Mutating a helical minibinder against DNA polymerase III subunit epsilon

The target was DNA polymerase III subunit epsilon, in a sequence that may cover just one domain: MDPELLSLLVTRTMPFGKYQGRLIADLPGPYLAWFARKGFPPGELGRLLALMLELDHNGLSSLLTPLRQSAGKPSDKSQGKPAGKSAGKSVGKP

Its site was a mostly helical surface, rich in leucines and bordered by prolines and polar residues. The starting design was an 86-residue minibinder: MSRSRRRRRIRRKIELLALLIQEVSRQVERARSREELEILEAAADAISRRFYRLARRVNDEDGIRRFRRFRRRYKVVFRFKFAAYQ

Co-folded model of the target and the binder:
């Protein structure tokens, strides 16, 4: 796996669906899991979604926070300390 | 069976942590401020602590040696850039 994909998680946005425009790294875990059940999109987007789900499933998603700051695009509230923060209210399906 | 799945999960975490430290190192090369470097070093430390903890649990001695070697090279770049902003 190419480590460059990690930087794309914090620079690329979801191009469609309920969370269109949100950084891939900011997508809710249940939304990512829904793709795992239905099938990931083809190509780079599918690889990014799968990688993000793996980080989330392994409890490593918070380690992306510093990469967001270096990449210059902190677009959401999941900046490391999630306890009690409500980012998106509803978990949507695409 | 459950032990076997747990060890596979640990090894996957180790692989992901190794990818993360590579990306942090790339960001250190691009960093242009003391604040960025401090944030990235804190991230590198957090990744390293998790890596060593997990790698020891599965006795991945080769992984520990490779990760330590990578960290030494990373620190050379970091110290050079950090001094430039002191």
């Amino acid at each position: 796996m190419d480590p460059e994909l990690l930087s794309l998680l914090v620079t690329r946005t979801m191009p469609f669906g309920k969370y269109q425009g949100r950084l891939i790294a900011d997508l809710p875990g249940p939304y990512l899991a829904w793709f795992a059940r239905k099938g990931f999109p083809p190509g780079e987007l599918g690889r990014l979604l799968a990688l993000m789900l793996e980080l989330d499933h392994n409890g490593l998603s918070s380690l992306l926070t510093p990469l967001r700051q270096s990449a210059g695009k902190p677009s959401d509230k999941s900046q490391g300390k999630p306890a009690g923060k409500s980012a998106g209210k509803s978990v949507g399906k695409p | 069976m459950s032990r076997s799945r747990r060890r596979r999960r640990i090894r996957r975490k180790i692989e992901l942590l190794a990818l993360l430290i590579q990306e942090v190192s790339r960001q250190v090369e691009r960093a242009r401020s003391r604040e960025e470097l401090e944030i990235l070093e804190a991230a590198a430390d957090a990744i390293s602590r998790r890596f060593y903890r997990l790698a020891r649990r599965v006795n991945d001695e080769d992984g520990i040696r490779r990760f330590r070697r990578f960290r030494r090279r990373y620190k050379v770049v970091f110290r050079f850039k950090f001094a430039a902003y002191q």

Binder helix 1 laid Leu16, Leu17, Leu19 and Leu20 against the target's nonpolar residues, while helix 2 reached target Leu63 and Pro66. Each variant was made from the template, meaning the best design so far, and compared with it. All structures and outcomes here came from computation, not from an assay.

Variant 1. L17M/R26M/L40R sent predicted binding sharply downward. Binder Leu17 had rested on target Leu60, while Arg26 and Leu40 had only grazed the target. No reliable complex was modelled, so the loss could not be traced to one mutation.

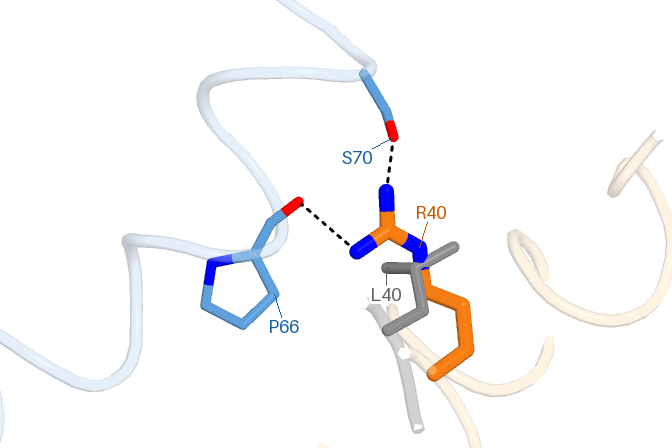
L40R near target Pro66 and Ser70, with the old side chain gray, the new one orange and target residues blue. The close-ups each come from a single predicted structure, whose polar contacts are dashed; the text follows the consensus of the predictions, so the two can differ.

Variant 2. Q27L was expected to raise affinity greatly. Binder Gln27 had leaned on target Ser70, whereas leucine met Leu67 and Ala71, probably extending the hydrophobic interface. Binder Glu23 and Glu36 also gained hydrogen bonds to target Ser7 and Ser70, respectively. This became the template.

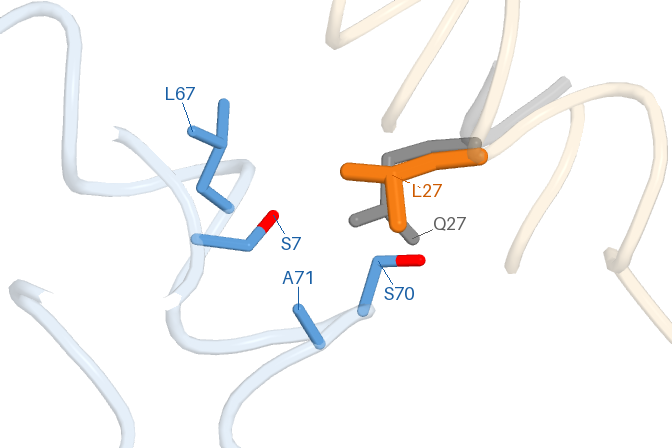
Q27L with target Ser7, Leu67, Ser70 and Ala71.

Variant 3. A43Y rendered the binder far less potent in the prediction. Binder Ala43 had sat against target Pro66, and tyrosine left no dependable pose. The ring was probably too big for a space that suited a methyl group.

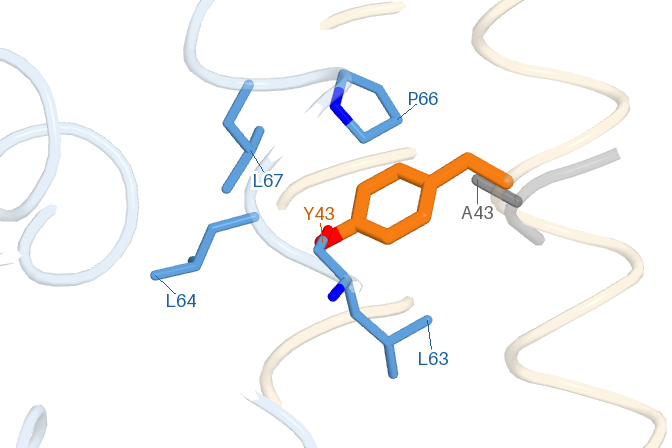
A43Y with target Leu63, Leu64, Pro66 and Leu67.

Variant 4. I39F was predicted to be strongly detrimental to binding. Phenylalanine touched target Pro66 and Gln69 just as isoleucine had, while binder Glu36 lost its packing against target Ser70. That small change hardly explained so large a drop.

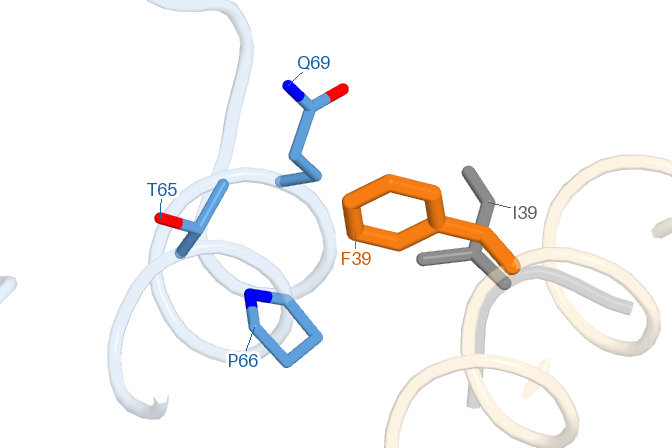
I39F with target Thr65, Pro66 and Gln69.

Variant 5. L20F/R32E/I39F appeared to improve modelled binding. Binder Phe20 kept leucine's contacts with target Leu6 and Leu63 and added Leu55 and Leu64, plausibly filling the leucine patch better. Binder Phe39 and Leu27 both reached target Ser70, while loop position 32 made no lasting contact before or after. Since I39F alone had hurt, its companions presumably offset it or altered its fit, though neither was tested separately. All three entered the template.

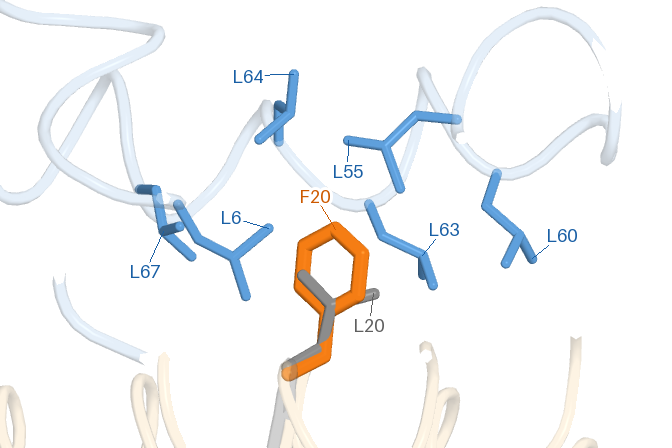
L20F among target Leu6, Leu55, Leu60, Leu63, Leu64 and Leu67.

Variant 6. K13R brought essentially no change in predicted binding. Arginine kept lysine's contact with target Asn58 and added a hydrogen bond to its backbone, while binder Leu27 lost touch with target Ser70. A hydrogen bond that competes with water may be worth little. Lys13 stayed.

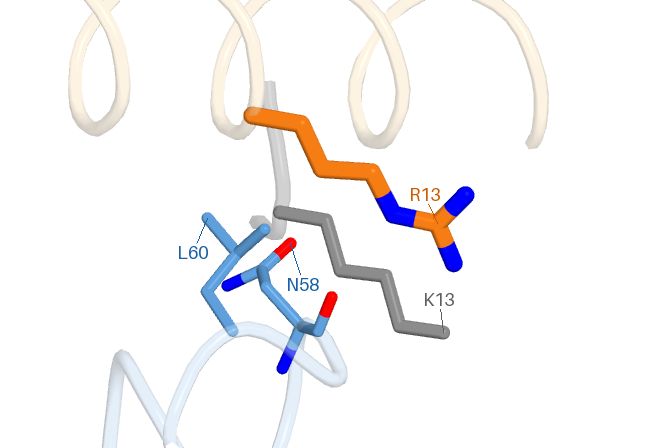
K13R with target Asn58 and Leu60.

Variant 7. With K13R/L19P/F20L, predicted binding fell steeply. Binder Leu19 had covered target Met1, Pro3 and Leu6, and Phe20 the leucine patch, but no credible complex remained. Proline probably disrupted helix 1, and the return to Leu20 may have added to the cost. K13R alone had been neutral.

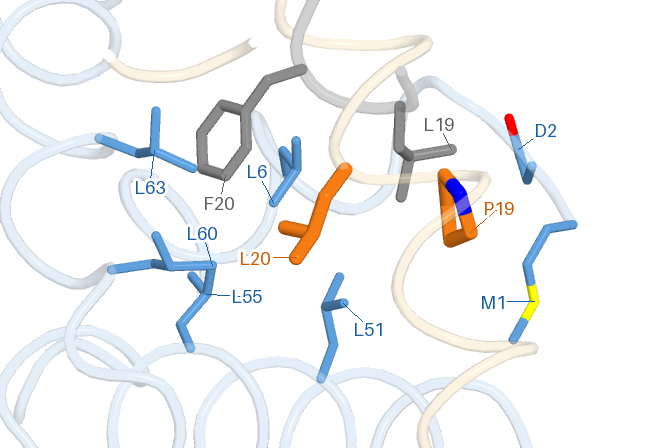
F20L and L19P with target Met1, Leu6, Leu55 and Leu63.

Variant 8. K13H/E23Y/F39Y was expected to lower affinity greatly. Binder His13 hydrogen-bonded to target Asn58, but Tyr23 lost glutamate's hydrogen bonds to target Ser7 and the Glu4 backbone. Binder Tyr39 kept target Pro66 while letting go of Gln69 and Ser70. Either tyrosine could have been costly.

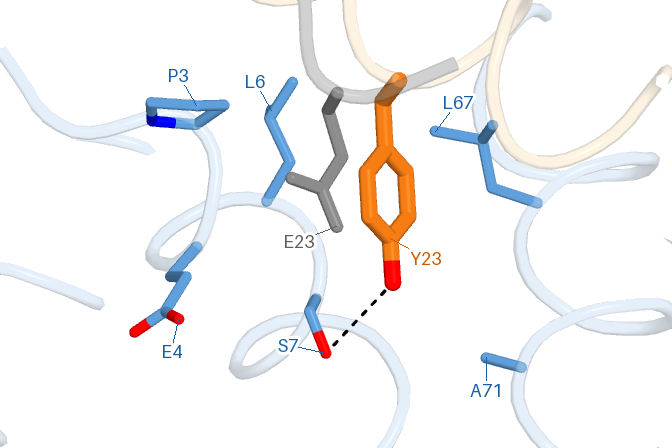
E23Y with target Pro3, Glu4, Leu6, Ser7 and Leu67.

Variant 9. F20V/Q22Y/V24L left the binder much less potent, as modelled, with no trustworthy pose. Binder Gln22 had touched target Pro3, and Val24 had skimmed target Leu67. Valine was probably too short to span the leucines that Phe20 had reached, although the two larger replacements may also have interfered.

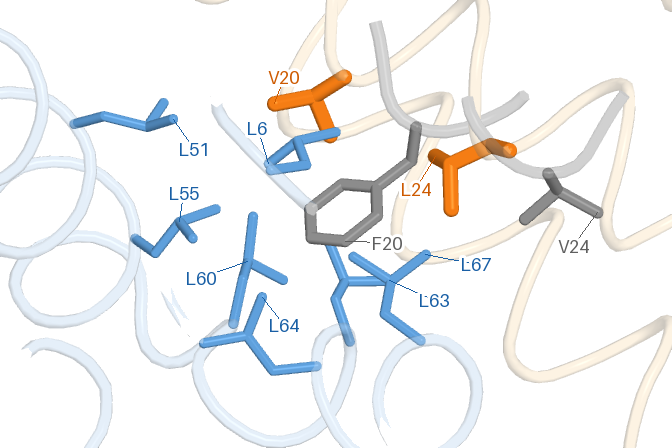
F20V and V24L with target Leu6, Leu55, Leu63, Leu64 and Leu67.

Variant 10. R9L was predicted to be neutral for binding. Both side chains only brushed target Asn58, which may be why removing the charge mattered so little. The template kept Arg9.

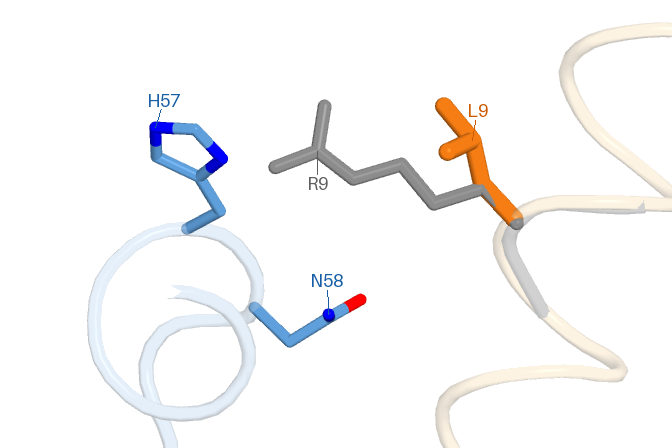
R9L with target His57 and Asn58.

Variant 11. L19I/E36Y/R50H appeared to impair computed binding severely. Binder Ile19 kept leucine's partners, and Tyr36 traded glutamate's hydrogen bond with target Ser70 for bonds to the backbone of Pro66 and Ser70. Binder His50 lost arginine's faint contacts, and Phe39 shifted from target Ser70 to Thr65. The contacts revealed no clear culprit.

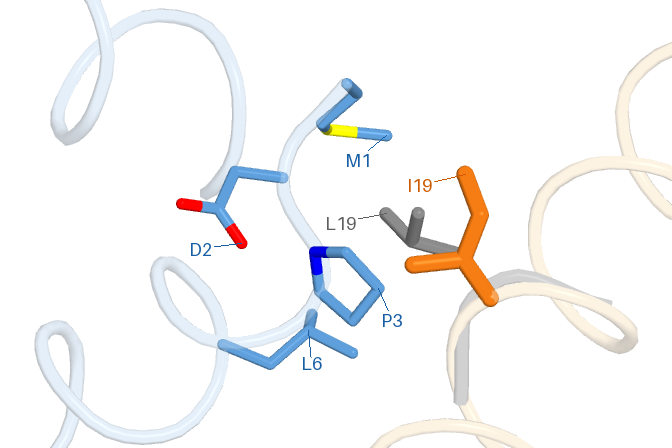
L19I with target Met1, Asp2, Pro3 and Leu6.

Variant 12. E23A/F39I/R50L was a step back in predicted binding. Binder Ala23 still touched target Pro3 and Leu6 but lost Leu67 and glutamate's hydrogen bonds. Binder Ile39 no longer reached target Ser70, and position 50 remained marginal. As in variant 8, the result suggested that Glu23 mattered, but position 39 changed both times too.

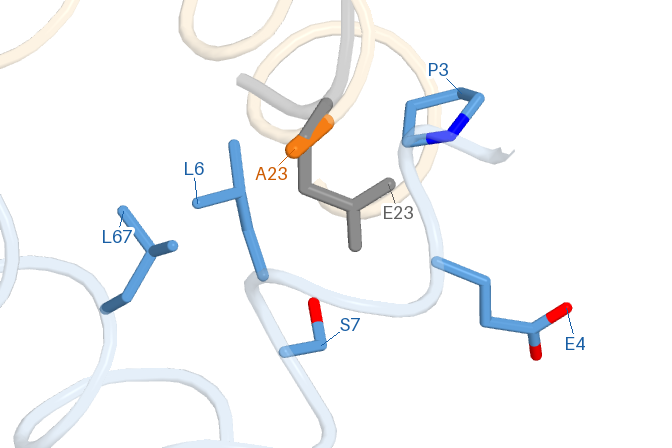
E23A with target Pro3, Glu4, Leu6, Ser7 and Leu67.

Variant 13. R9K/R12Q/L19D drove predicted binding far down, and no convincing complex emerged. Glutamine could not keep binder Arg12's salt bridge to target Glu54, and Asp19 put a charge where leucine had met nonpolar target Met1, Pro3 and Leu6. Either seemed a likelier cause than the conservative R9K.

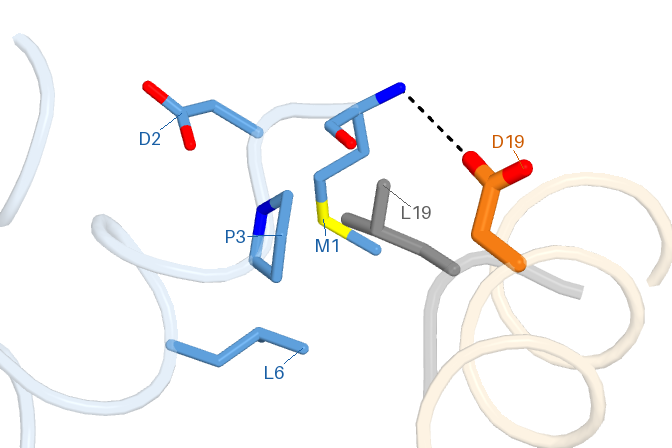
L19D with target Met1, Asp2, Pro3 and Leu6.

Variant 14. L17F was expected to cut affinity sharply. Phenylalanine settled against target Leu60 and Leu63, which leucine had scarcely reached in the template. However, binder Leu27 lost target Leu67 and Ser70, and binder Phe39 also lost Ser70. The added bulk may have tilted the binder, loosening the other end of the interface.

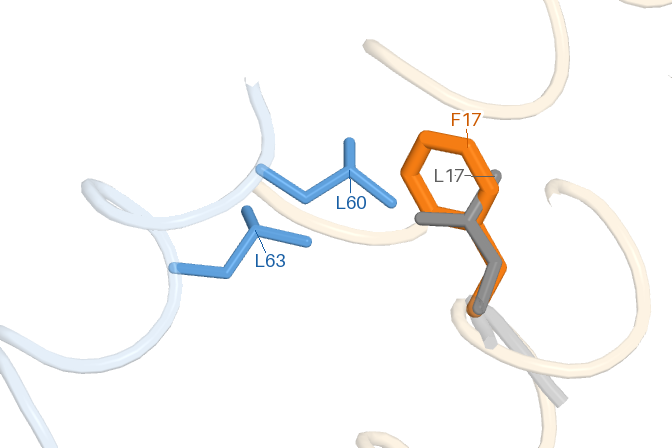
L17F with target Leu60 and Leu63.

Variant 15. R30I left the binder about equally potent in the prediction. Binder Arg30 had made no persistent contact, and isoleucine merely grazed target Lys73, suggesting a position outside the working interface. It was not kept.

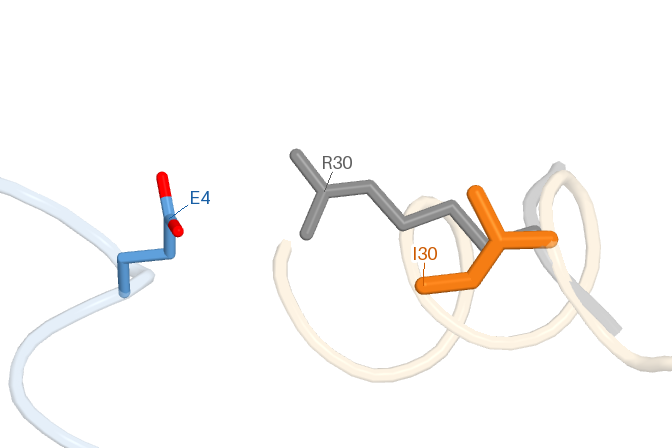
R30I with target Glu4.

Variant 16. L19I/R26L/R50K was predicted to be highly detrimental to binding. Binder Arg26 had formed salt bridges with target Asp2 and Glu4, whereas leucine simply lay against Glu4. Binder Ile19 kept leucine's partners and Lys50 stayed peripheral. The lost charge pairing was a plausible cause, but L19I also featured in variant 11, and isoleucine's branching near the backbone may have suited the helix less well.

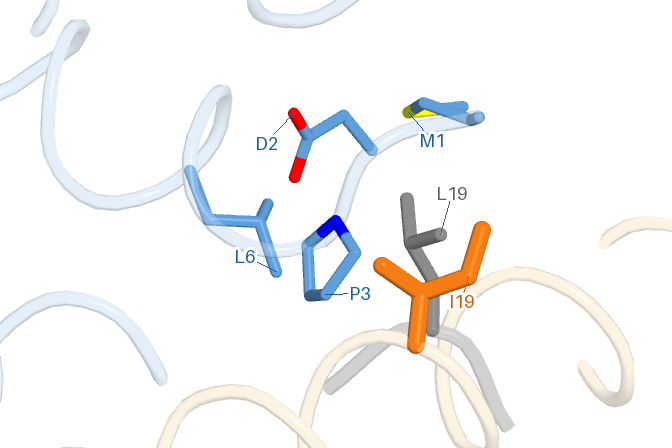
L19I beside target Met1, Asp2, Pro3 and Leu6.

The best design was variant 5, carrying L20F/Q27L/R32E/I39F relative to the start. Its interface was confidently modelled, and its predicted binding was far better than the starting design's: MSRSRRRRRIRRKIELLALFIQEVSRLVERAESREELEFLEAAADAISRRFYRLARRVNDEDGIRRFRRFRRRYKVVFRFKFAAYQ

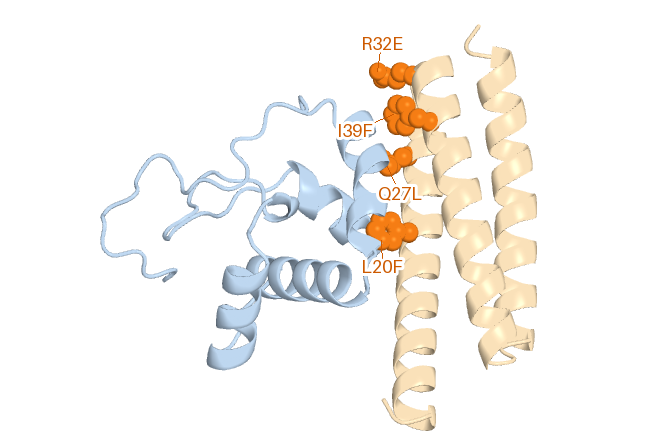
The final complex, with the target pale blue, the binder pale orange and side chains that differ from the start as orange spheres.

Against this target, the predictions favored a hydrophobic face on binder helix 1: Leu16 and Phe20 over the target's leucines, Leu19 against its first few residues, and Leu27 on its Leu67. Leucine at 27 was the only gain isolated by a single mutation. On binder helix 2, a small Ala43 fitted against target Pro66, Ile47 met target Leu63, and Phe39 was favored only alongside L20F/R32E.

Around that core, the favored design matched the target's polar rim. Binder Arg12 paired with target Glu54 and binder Arg26 with target Asp2 and Glu4, while binder Glu23 and Glu36 hydrogen-bonded to target Ser7 and Ser70. The predictions argued against aromatic bulk at binder positions 17 and 43. Less directly, since the mutations came in groups, they also disfavored replacing Leu19, shrinking Phe20 or removing those polar partners.